# Mutating a minibinder against a Corynebacterium substrate-binding protein

The starting design is a 69-residue, three-helix minibinder that lays its first helix across an ABC transporter substrate-binding protein from Corynebacterium belfantii. All structures and binding outcomes here are computer predictions, reflecting how a model judges the interface, and none is measured.

Target sequence (possibly one domain of the protein): MRDDLKTRGEKVPAEQRPSAYVGGFLSKGHTGSRGTHGAYPPLAAIGANNVAAPAGNKAVTVDIEDLVNWNPDVVFLTASNMNMIRDDVAARPQLYDEVAAFHNGKLYSQLPYNFYGANSEIAIADAYYAGTVLAPEAFSDIDPVKKFDEITELFLGKKLYADFEAAGLTFGKVEL

Starting design: GRGMDQYVESMIKIALIYHDPPGRPPEARAYAAELRRILRRLEDDPDFDVDDELADRAAELVRRVAANL

Folding the sequences together gives this model.
């Protein structure tokens, strides 16, 4: 699956790839949308243009000015931290409105997974979903829900999307 | 606060998904380890707060995961 993700991502010429950002990472507690990761594995798997790459290869909190300056085309937000994300945006609405993805509503979810651990299957599913958003032609045959169930059934012996959905953890456009 | 409450509740729910049959002990343990770190911080940091019921559920989950190891 990782080779497939890489091959699909490479179908988009580098200069045509939309810029992307992931928010909602916890760094030293909670940080909302400013918690990010410059080497976020789902984005790396598809060769996406992660604007936070200068912030390094671990979860960090960035200044809102960095996010405004990077101005990503598309933002991914971790579904488990939406309350922190909404609170952060509500505290700084004018600054977030300067960020194109927030202004234009180009906000999409990511499902949480343990970066330290044994659930890389969720990271693979997150990568496929991110691919459908960032490279819709290259991922045109992918249904994110069916792909999640295919991955979890292959790796774990059970289709898990309905369980994640019952837990409030879904792929989709985020409304703030 | 309510943000950390949401995170803790999400971690509990995912850990239970992995713990339920057929069961994936390494994955369940990873989420339980995260919850154990949070429970330890609740004990050590008077300014850190998580809903009491969620903290109890997290502690119960950590015990259940250990019992199946």
């Amino acid at each position: 699956m990782r080779d497939d993700l890489k091959t699909r991502g490479e179908k988009v010429p580098a200069e045509q790839r939309p810029s992307a950002y992931v928010g909602g990472f916890l760094s030293k507690g909670h940080t909302g949308s400013r918690g990010t990761h410059g080497a976020y594995p789902p984005l790396a798997a598809i060769g996406a243009n992660n604007v936070a790459a200068p912030a390094g290869n671990k979860a960090v909190t960035v200044d809102i000015e960095d996010l405004v300056n990077w101005n990503p085309d598309v933002v991914f937000l971790t579904a488990s931290n939406m309350n922190m994300i909404r609170d952060d945006v509500a505290a700084r609405p004018q600054l977030y409105d300067e960020v194109a993805a927030f202004h234009n509503g180009k906000l999409y979810s990511q499902l949480p997974y343990n970066f330290y651990g044994a659930n890389s299957e969720i990271a693979i599913a997150d990568a496929y979903y991110a691919g459908t958003v960032l490279a819709p032609e290259a991922f045109s045959d992918i249904d994110p829900v069916k792909k999640f169930d295919e991955i979890t059934e292959l790796f774990l012996g059970k289709k898990l999307y309905a369980d994640f959905e019952a837990a409030g953890l879904t792929f989709g456009k985020v409304e703030l | 606060g309510r943000g950390m409450d949401q995170y803790v509740e999400s971690m509990i729910k995912i850990a239970l998904i992995y713990h339920d049959p057929p069961g994936r002990p390494p994955e369940a343990r990873a989420y339980a380890a995260e919850l154990r770190r949070i429970l330890r911080r609740l004990e050590d940091d008077p300014d850190f707060d998580v809903d009491d019921e969620l903290a109890d559920r997290a502690a119960e989950l950590v015990r259940r995961v250990a019992a199946n190891l």

Helix 1 begins beside target residues S80 to D87, where the binder's R2 forms a salt bridge with D87. Farther along, the binder's I14 and I17 meet a largely hydrophobic target patch around F164. The following loop passes the target's L156, and helix 2 touches its N114, A118 and N119.

Each mutant is built from the running best and compared with it. Mutations always refer to the binder.

## 1. M4L and Q6I

In helix 1, M4 rests against the target's L26 and M84. Q6 contacts target residues S80, M82 and N83, hydrogen bonding to the backbone of the last two.

The pair is predicted to be very harmful, and the model cannot place the mutant reliably. An isoleucine side chain cannot hydrogen bond, which may explain the loss, though branched leucine could also fit worse than flexible methionine.

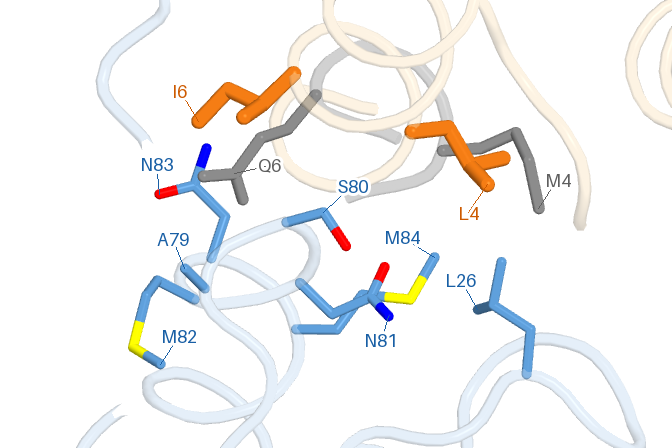
Q6I and M4L near target residues L26 and S80 to M84, with old side chains gray, new ones orange and target residues blue. Here and below, any dashes link polar atoms that lie close in one sampled model; the text follows the consensus of the predictions, so the two can differ.

## 2. S10Q and I17R

Both positions lie in helix 1: S10 sits against the target's S80, and I17 against its L160, D163 and F164.

These mutations are predicted to be strongly harmful, leaving no dependable binding geometry. Glutamine may be too long for the serine's space. Arginine could in principle pair with the target's D163, but it also brings charge to two hydrophobic residues.

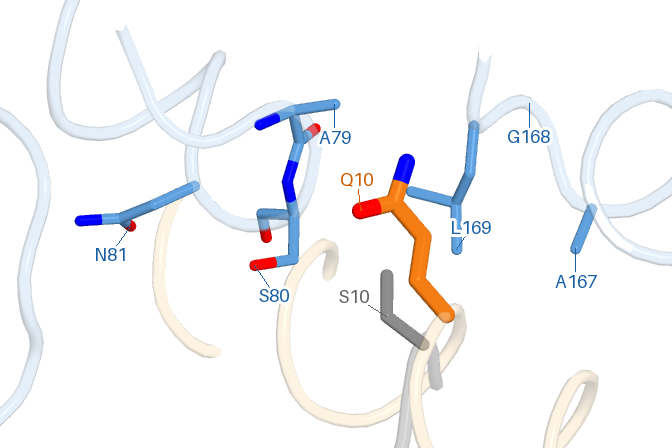
S10Q with target residues S80, A167 and L169.

## 3. I38M and A66V

Neither I38 in helix 2 nor A66 in helix 3 keeps up contact with the target.

The combination is predicted to be very harmful, and the mutant's placement becomes uncertain. Target contacts do not explain this. Altered packing among the binder's own helices is one possibility.

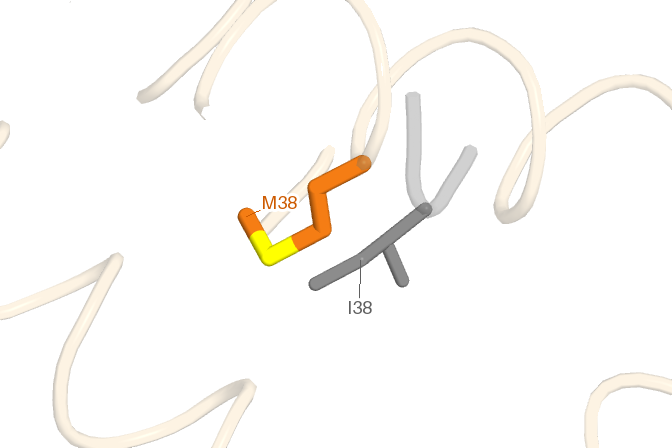
I38M, overlaid on the earlier design's pose, with no target residue close enough to draw.

## 4. G3E, Y18Q and E27W

G3 only grazes the target's N83 and M84. Y18, late in helix 1, hydrogen bonds to the target's E121 and leans on its L156. E27, in helix 2, touches the target's A118 and N119 and lies near the like-charged E121.

Together they are predicted to be severely harmful, with no trustworthy complex. Removing a charge repulsion is evidently not enough. Losing the tyrosine ring or adding bulk at position 3 or 27 could each be responsible.

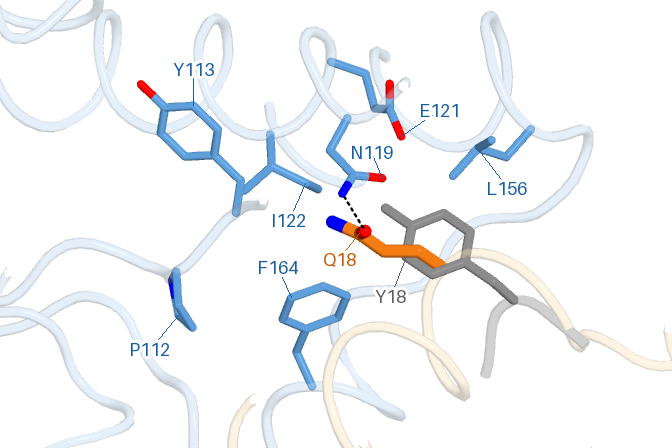
Y18Q among target residues E121, I122, L156 and F164.

## 5. G1S and Q6E

G1, at the binder's tip, has no lasting target contact. Q6 supplies hydrogen bonds to the backbone of the target's M82 and N83.

This pair is predicted to be harmless, with no real gain, so the starting design remains the running best. S1 stays free, while E6 keeps both backbone bonds and also touches the target's N81. Glutamate's similar shape and hydrogen-accepting oxygens probably let it stand in for glutamine. In helix 2, E27 loses contact with the target's A118, and Y31 loses its hydrogen bond to the target's N119.

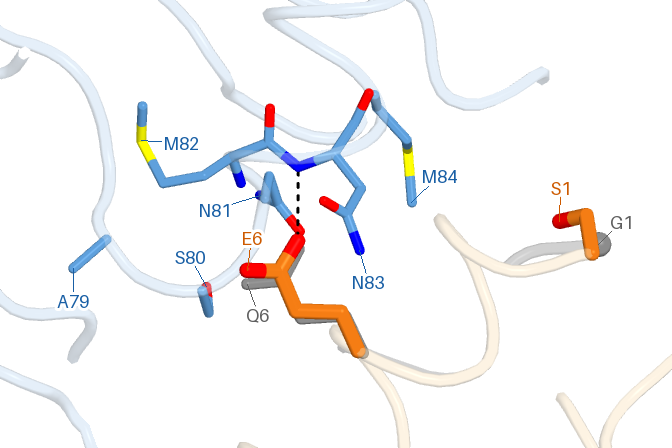
Q6E and G1S, shown with target residues A79 to M84.

## 6. S10Q, I17N and A30T

S10 meets the target's S80, and I17 its L160, D163 and F164. A30, in helix 2, lies against the target's N114 and hydrogen bonds to it through the binder's backbone.

The trio is predicted to be very harmful and yields no reliable placement. As in mutant 2, position 10 grows while position 17 turns polar, so those effects remain entangled. Threonine, a poorer helix former than alanine, may add to the cost.

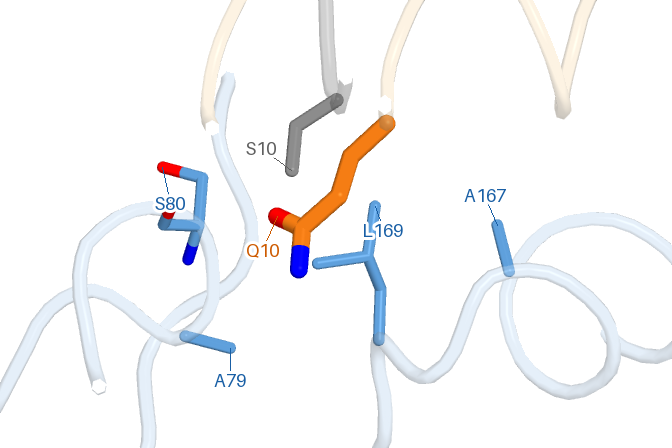
S10Q beside target residues A79, S80, A167 and L169.

## 7. G3A and Y7F

Early in helix 1, G3 brushes the target's N83 and M84, and Y7 lies against its L26.

Adding one methyl group and removing one hydroxyl is predicted to be harmful, and the binder's position becomes doubtful. Y7 shows no hydrogen bond to the target, so its contacts offer no clear explanation. Space at position 3 may be tight.

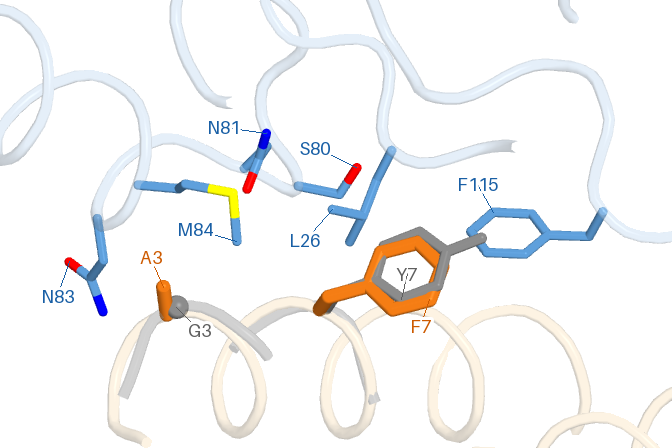
Y7F and G3A near target residues L26, N83, M84 and F115.

## 8. M4F and Y18L

M4 touches the target's L26 and M84, while Y18 links the target's E121 and L156.

The mutant's changes are predicted to be highly harmful, and no convincing complex emerges. Leucine keeps hydrophobic character at position 18 but cannot hydrogen bond to the target's E121. A rigid phenylalanine ring may also fit poorly at position 4.

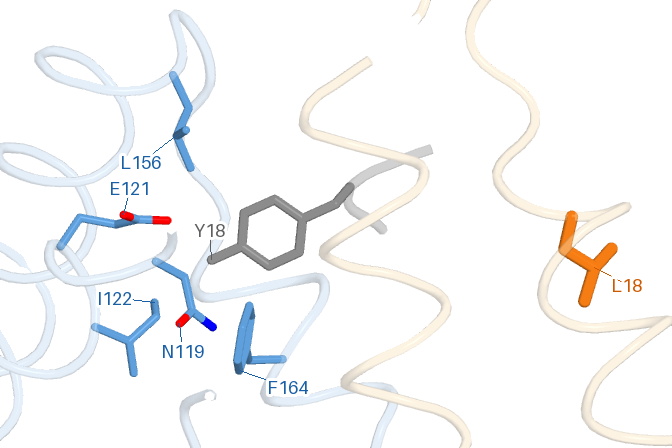
Y18L, overlaid on the earlier design's pose, near target residues E121, I122 and L156.

## 9. Q6E and Y18L

Q6 bonds to the target backbone at M82 and N83, and Y18 to the target's E121.

This pairing is predicted to be harmful, again without a dependable placement. Since Q6E is tolerated in mutant 5, Y18L is the likelier cause. Tyrosine probably suits this spot because it offers both a ring for packing and a hydroxyl for the carboxylate.

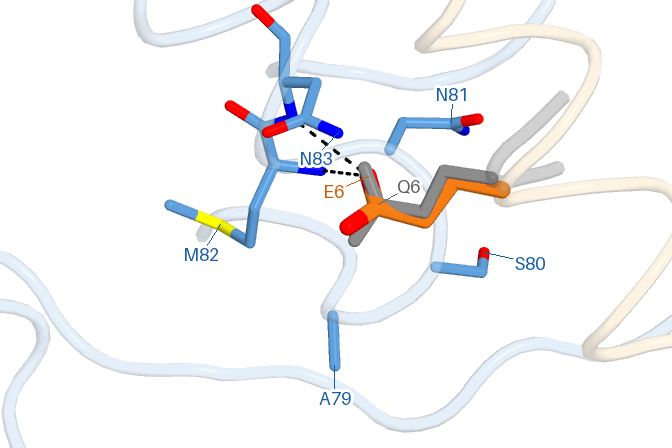
Q6E against target residues A79 to N83.

## 10. R24Y and R37K

R24, in the loop after helix 1, hydrogen bonds to the backbone of the target's F155 and touches its L156. R37, in helix 2, just reaches the target's Y116.

Changing both is predicted to be harmless but no improvement, and neither mutation is kept. Neither new residue holds on to the target, and the binder shifts. Its Y7, M11 and I14 now meet the target's F115, while M11 leaves the target's P112 and E27 moves away from the target's A118 and E121. R24's contacts appear dispensable, perhaps because the new packing compensates.

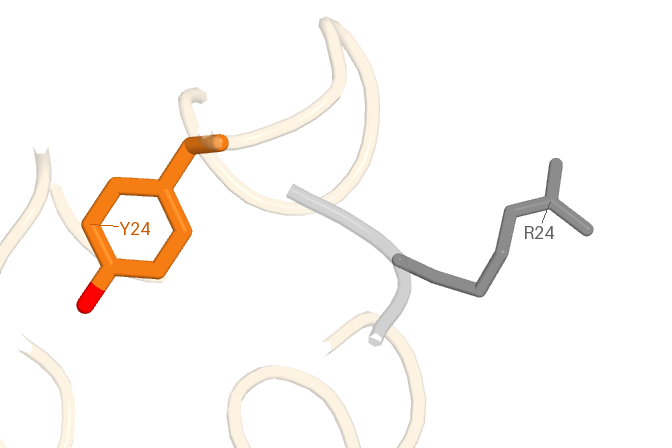
R24Y, with the old binder overlaid on the new pose and no target residue close enough to draw.

## 11. Y7Q and I17R

Y7 covers the target's L26, and I17 its L160, D163 and F164.

The two swaps are predicted to be very harmful, leaving the complex poorly defined. Both put polar groups against hydrophobic surface. Every mutant with a polar residue at 17 fares badly, which suggests a need for nonpolar packing there, although each carries other mutations.

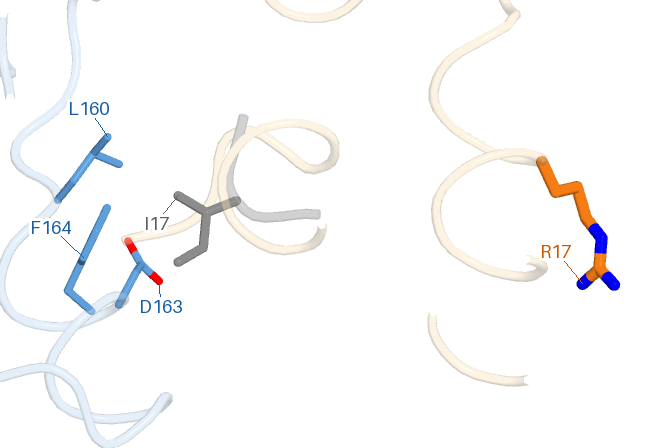
I17R, overlaid on the earlier design's pose, beside target residues L160, D163 and F164.

## 12. P21A, R24N and A66Y

In the loop, P21 skims the target's K158, and R24 engages its F155 and L156. A66, in helix 3, has no persistent target contact.

This set is predicted to be helpful and becomes the running best. A21 only grazes the target's L156, and N24 and Y66 make no stable contact. The gains lie elsewhere: the binder's Y18, P22 and P25 now meet the target's F164, G157 and L156, respectively. The loop may settle more closely, but no single mutation can be credited.

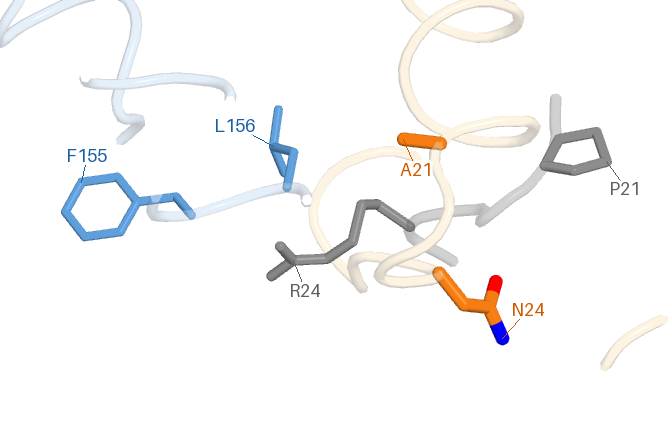
R24N and P21A near target residues F155 and L156.

## 13. Q6E and A30E

In the new running best, Q6 touches the target's S80 and N83, bonding to N83 and to the backbone of M82 and N83. A30 makes only glancing contact with the target's A118.

The pair is predicted to be helpful, and both mutations are carried forward. E6 retains the backbone bonds and adds packing against the target's N81 and M82. E30 reaches the target's N114 and G117 and hydrogen bonds to its A118 backbone, while the binder's Y31 gains a bond to the backbone of the target's P112. Given mutant 5, a better-anchored helix 2 is a plausible explanation, though A30E is never tested alone.

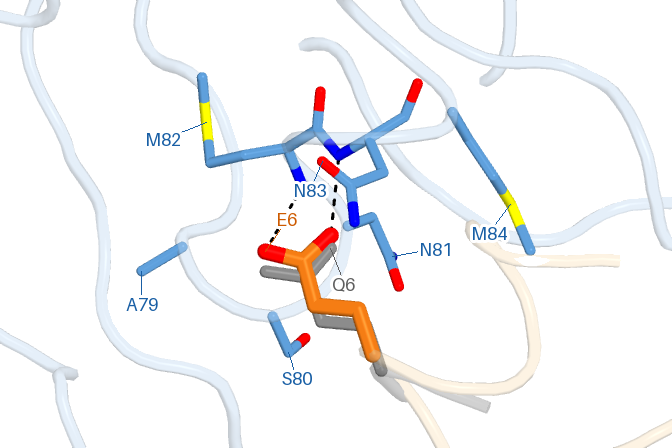
Q6E alongside target residues S80 to M84.

## 14. R41I and A67E

R41, in helix 2, lightly touches the target's K28 and G29. A67, in helix 3, has no regular target contact.

These changes are predicted to be helpful, and they join the running best. Neither new residue stays in contact with the target, and the only gain is the binder's E27 packing against the target's E121. That hardly explains the result, although removing a positive charge near the target's K28 might contribute.

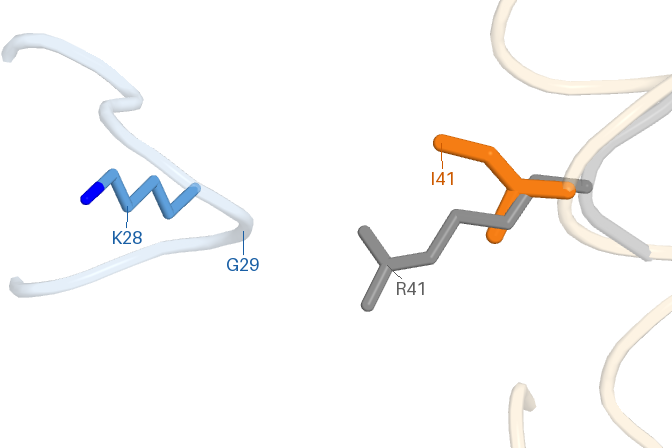
R41I near target residues K28 and G29.

## 15. G1S and G3A

G1 remains free of the target, and G3 just skirts its N83 and M84.

Replacing both glycines is predicted to be strongly harmful, so neither change is kept. S1 stays free, A3 presses on the target's M84, and the binder's P22 touches the target's G157. However, E30 loses its bond to the target's A118 backbone, and E27 its packing on the target's E121. With G1S tolerated in mutant 5, the likelier cause is a side chain at position 3 nudging the binder out of place, consistent with mutants 4 and 7.

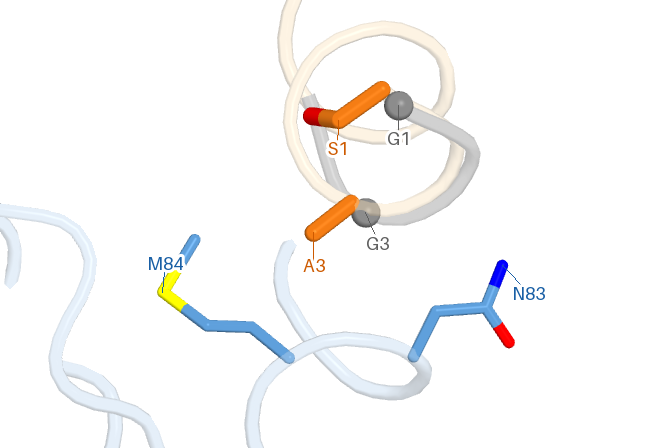
G3A and G1S, shown with target residues N83 and M84.

## The overall best and what the target favors

Mutant 14 is the overall best, carrying Q6E, P21A, R24N, A30E, R41I, A66Y and A67E. It is predicted to bind far better than the start, with a confidently modelled interface.

Final design: GRGMDEYVESMIKIALIYHDAPGNPPEAREYAAELRRILRILEDDPDFDVDDELADRAAELVRRVYENL

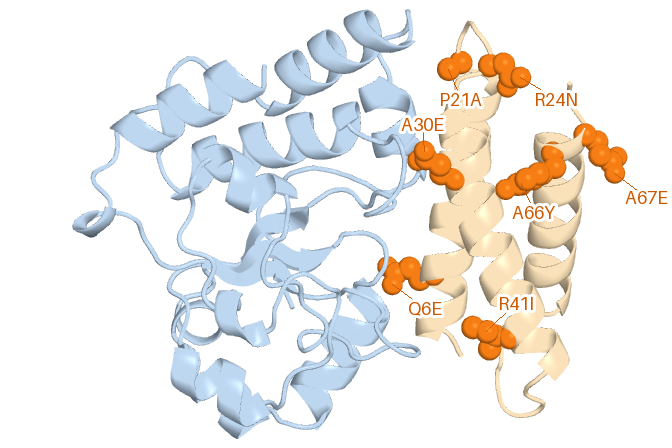
The final complex, with the target pale blue, the binder pale orange and side chains that differ from the start as orange spheres.

Because mutations always come in groups, the preferences at single positions are inferences. The predictions favor a helix 1 anchored by polar contacts at both ends. At one end, the binder's R2 pairs with the target's D87, and glutamate or glutamine at 6 bonds to the target backbone at M82 and N83. At the other, tyrosine at 18 bonds to the target's E121 and packs against its I122 and L156.

Nonpolar packing completes that face: the binder's M4 on the target's M84, Y7 on L26, M11 and I14 on P112, and I14 and I17 around F164. In helix 2, the favored design uses E30 and Y31 to hydrogen bond with the target loop spanning P112 to N119. Arginine at 24 appears unnecessary.

The predictions argue against adding a side chain at 3, enlarging serine 10, making 6 hydrophobic or 17 polar, and replacing M4, Y7 or Y18. They also favor caution away from the interface, where even modest substitutions can weaken predicted binding.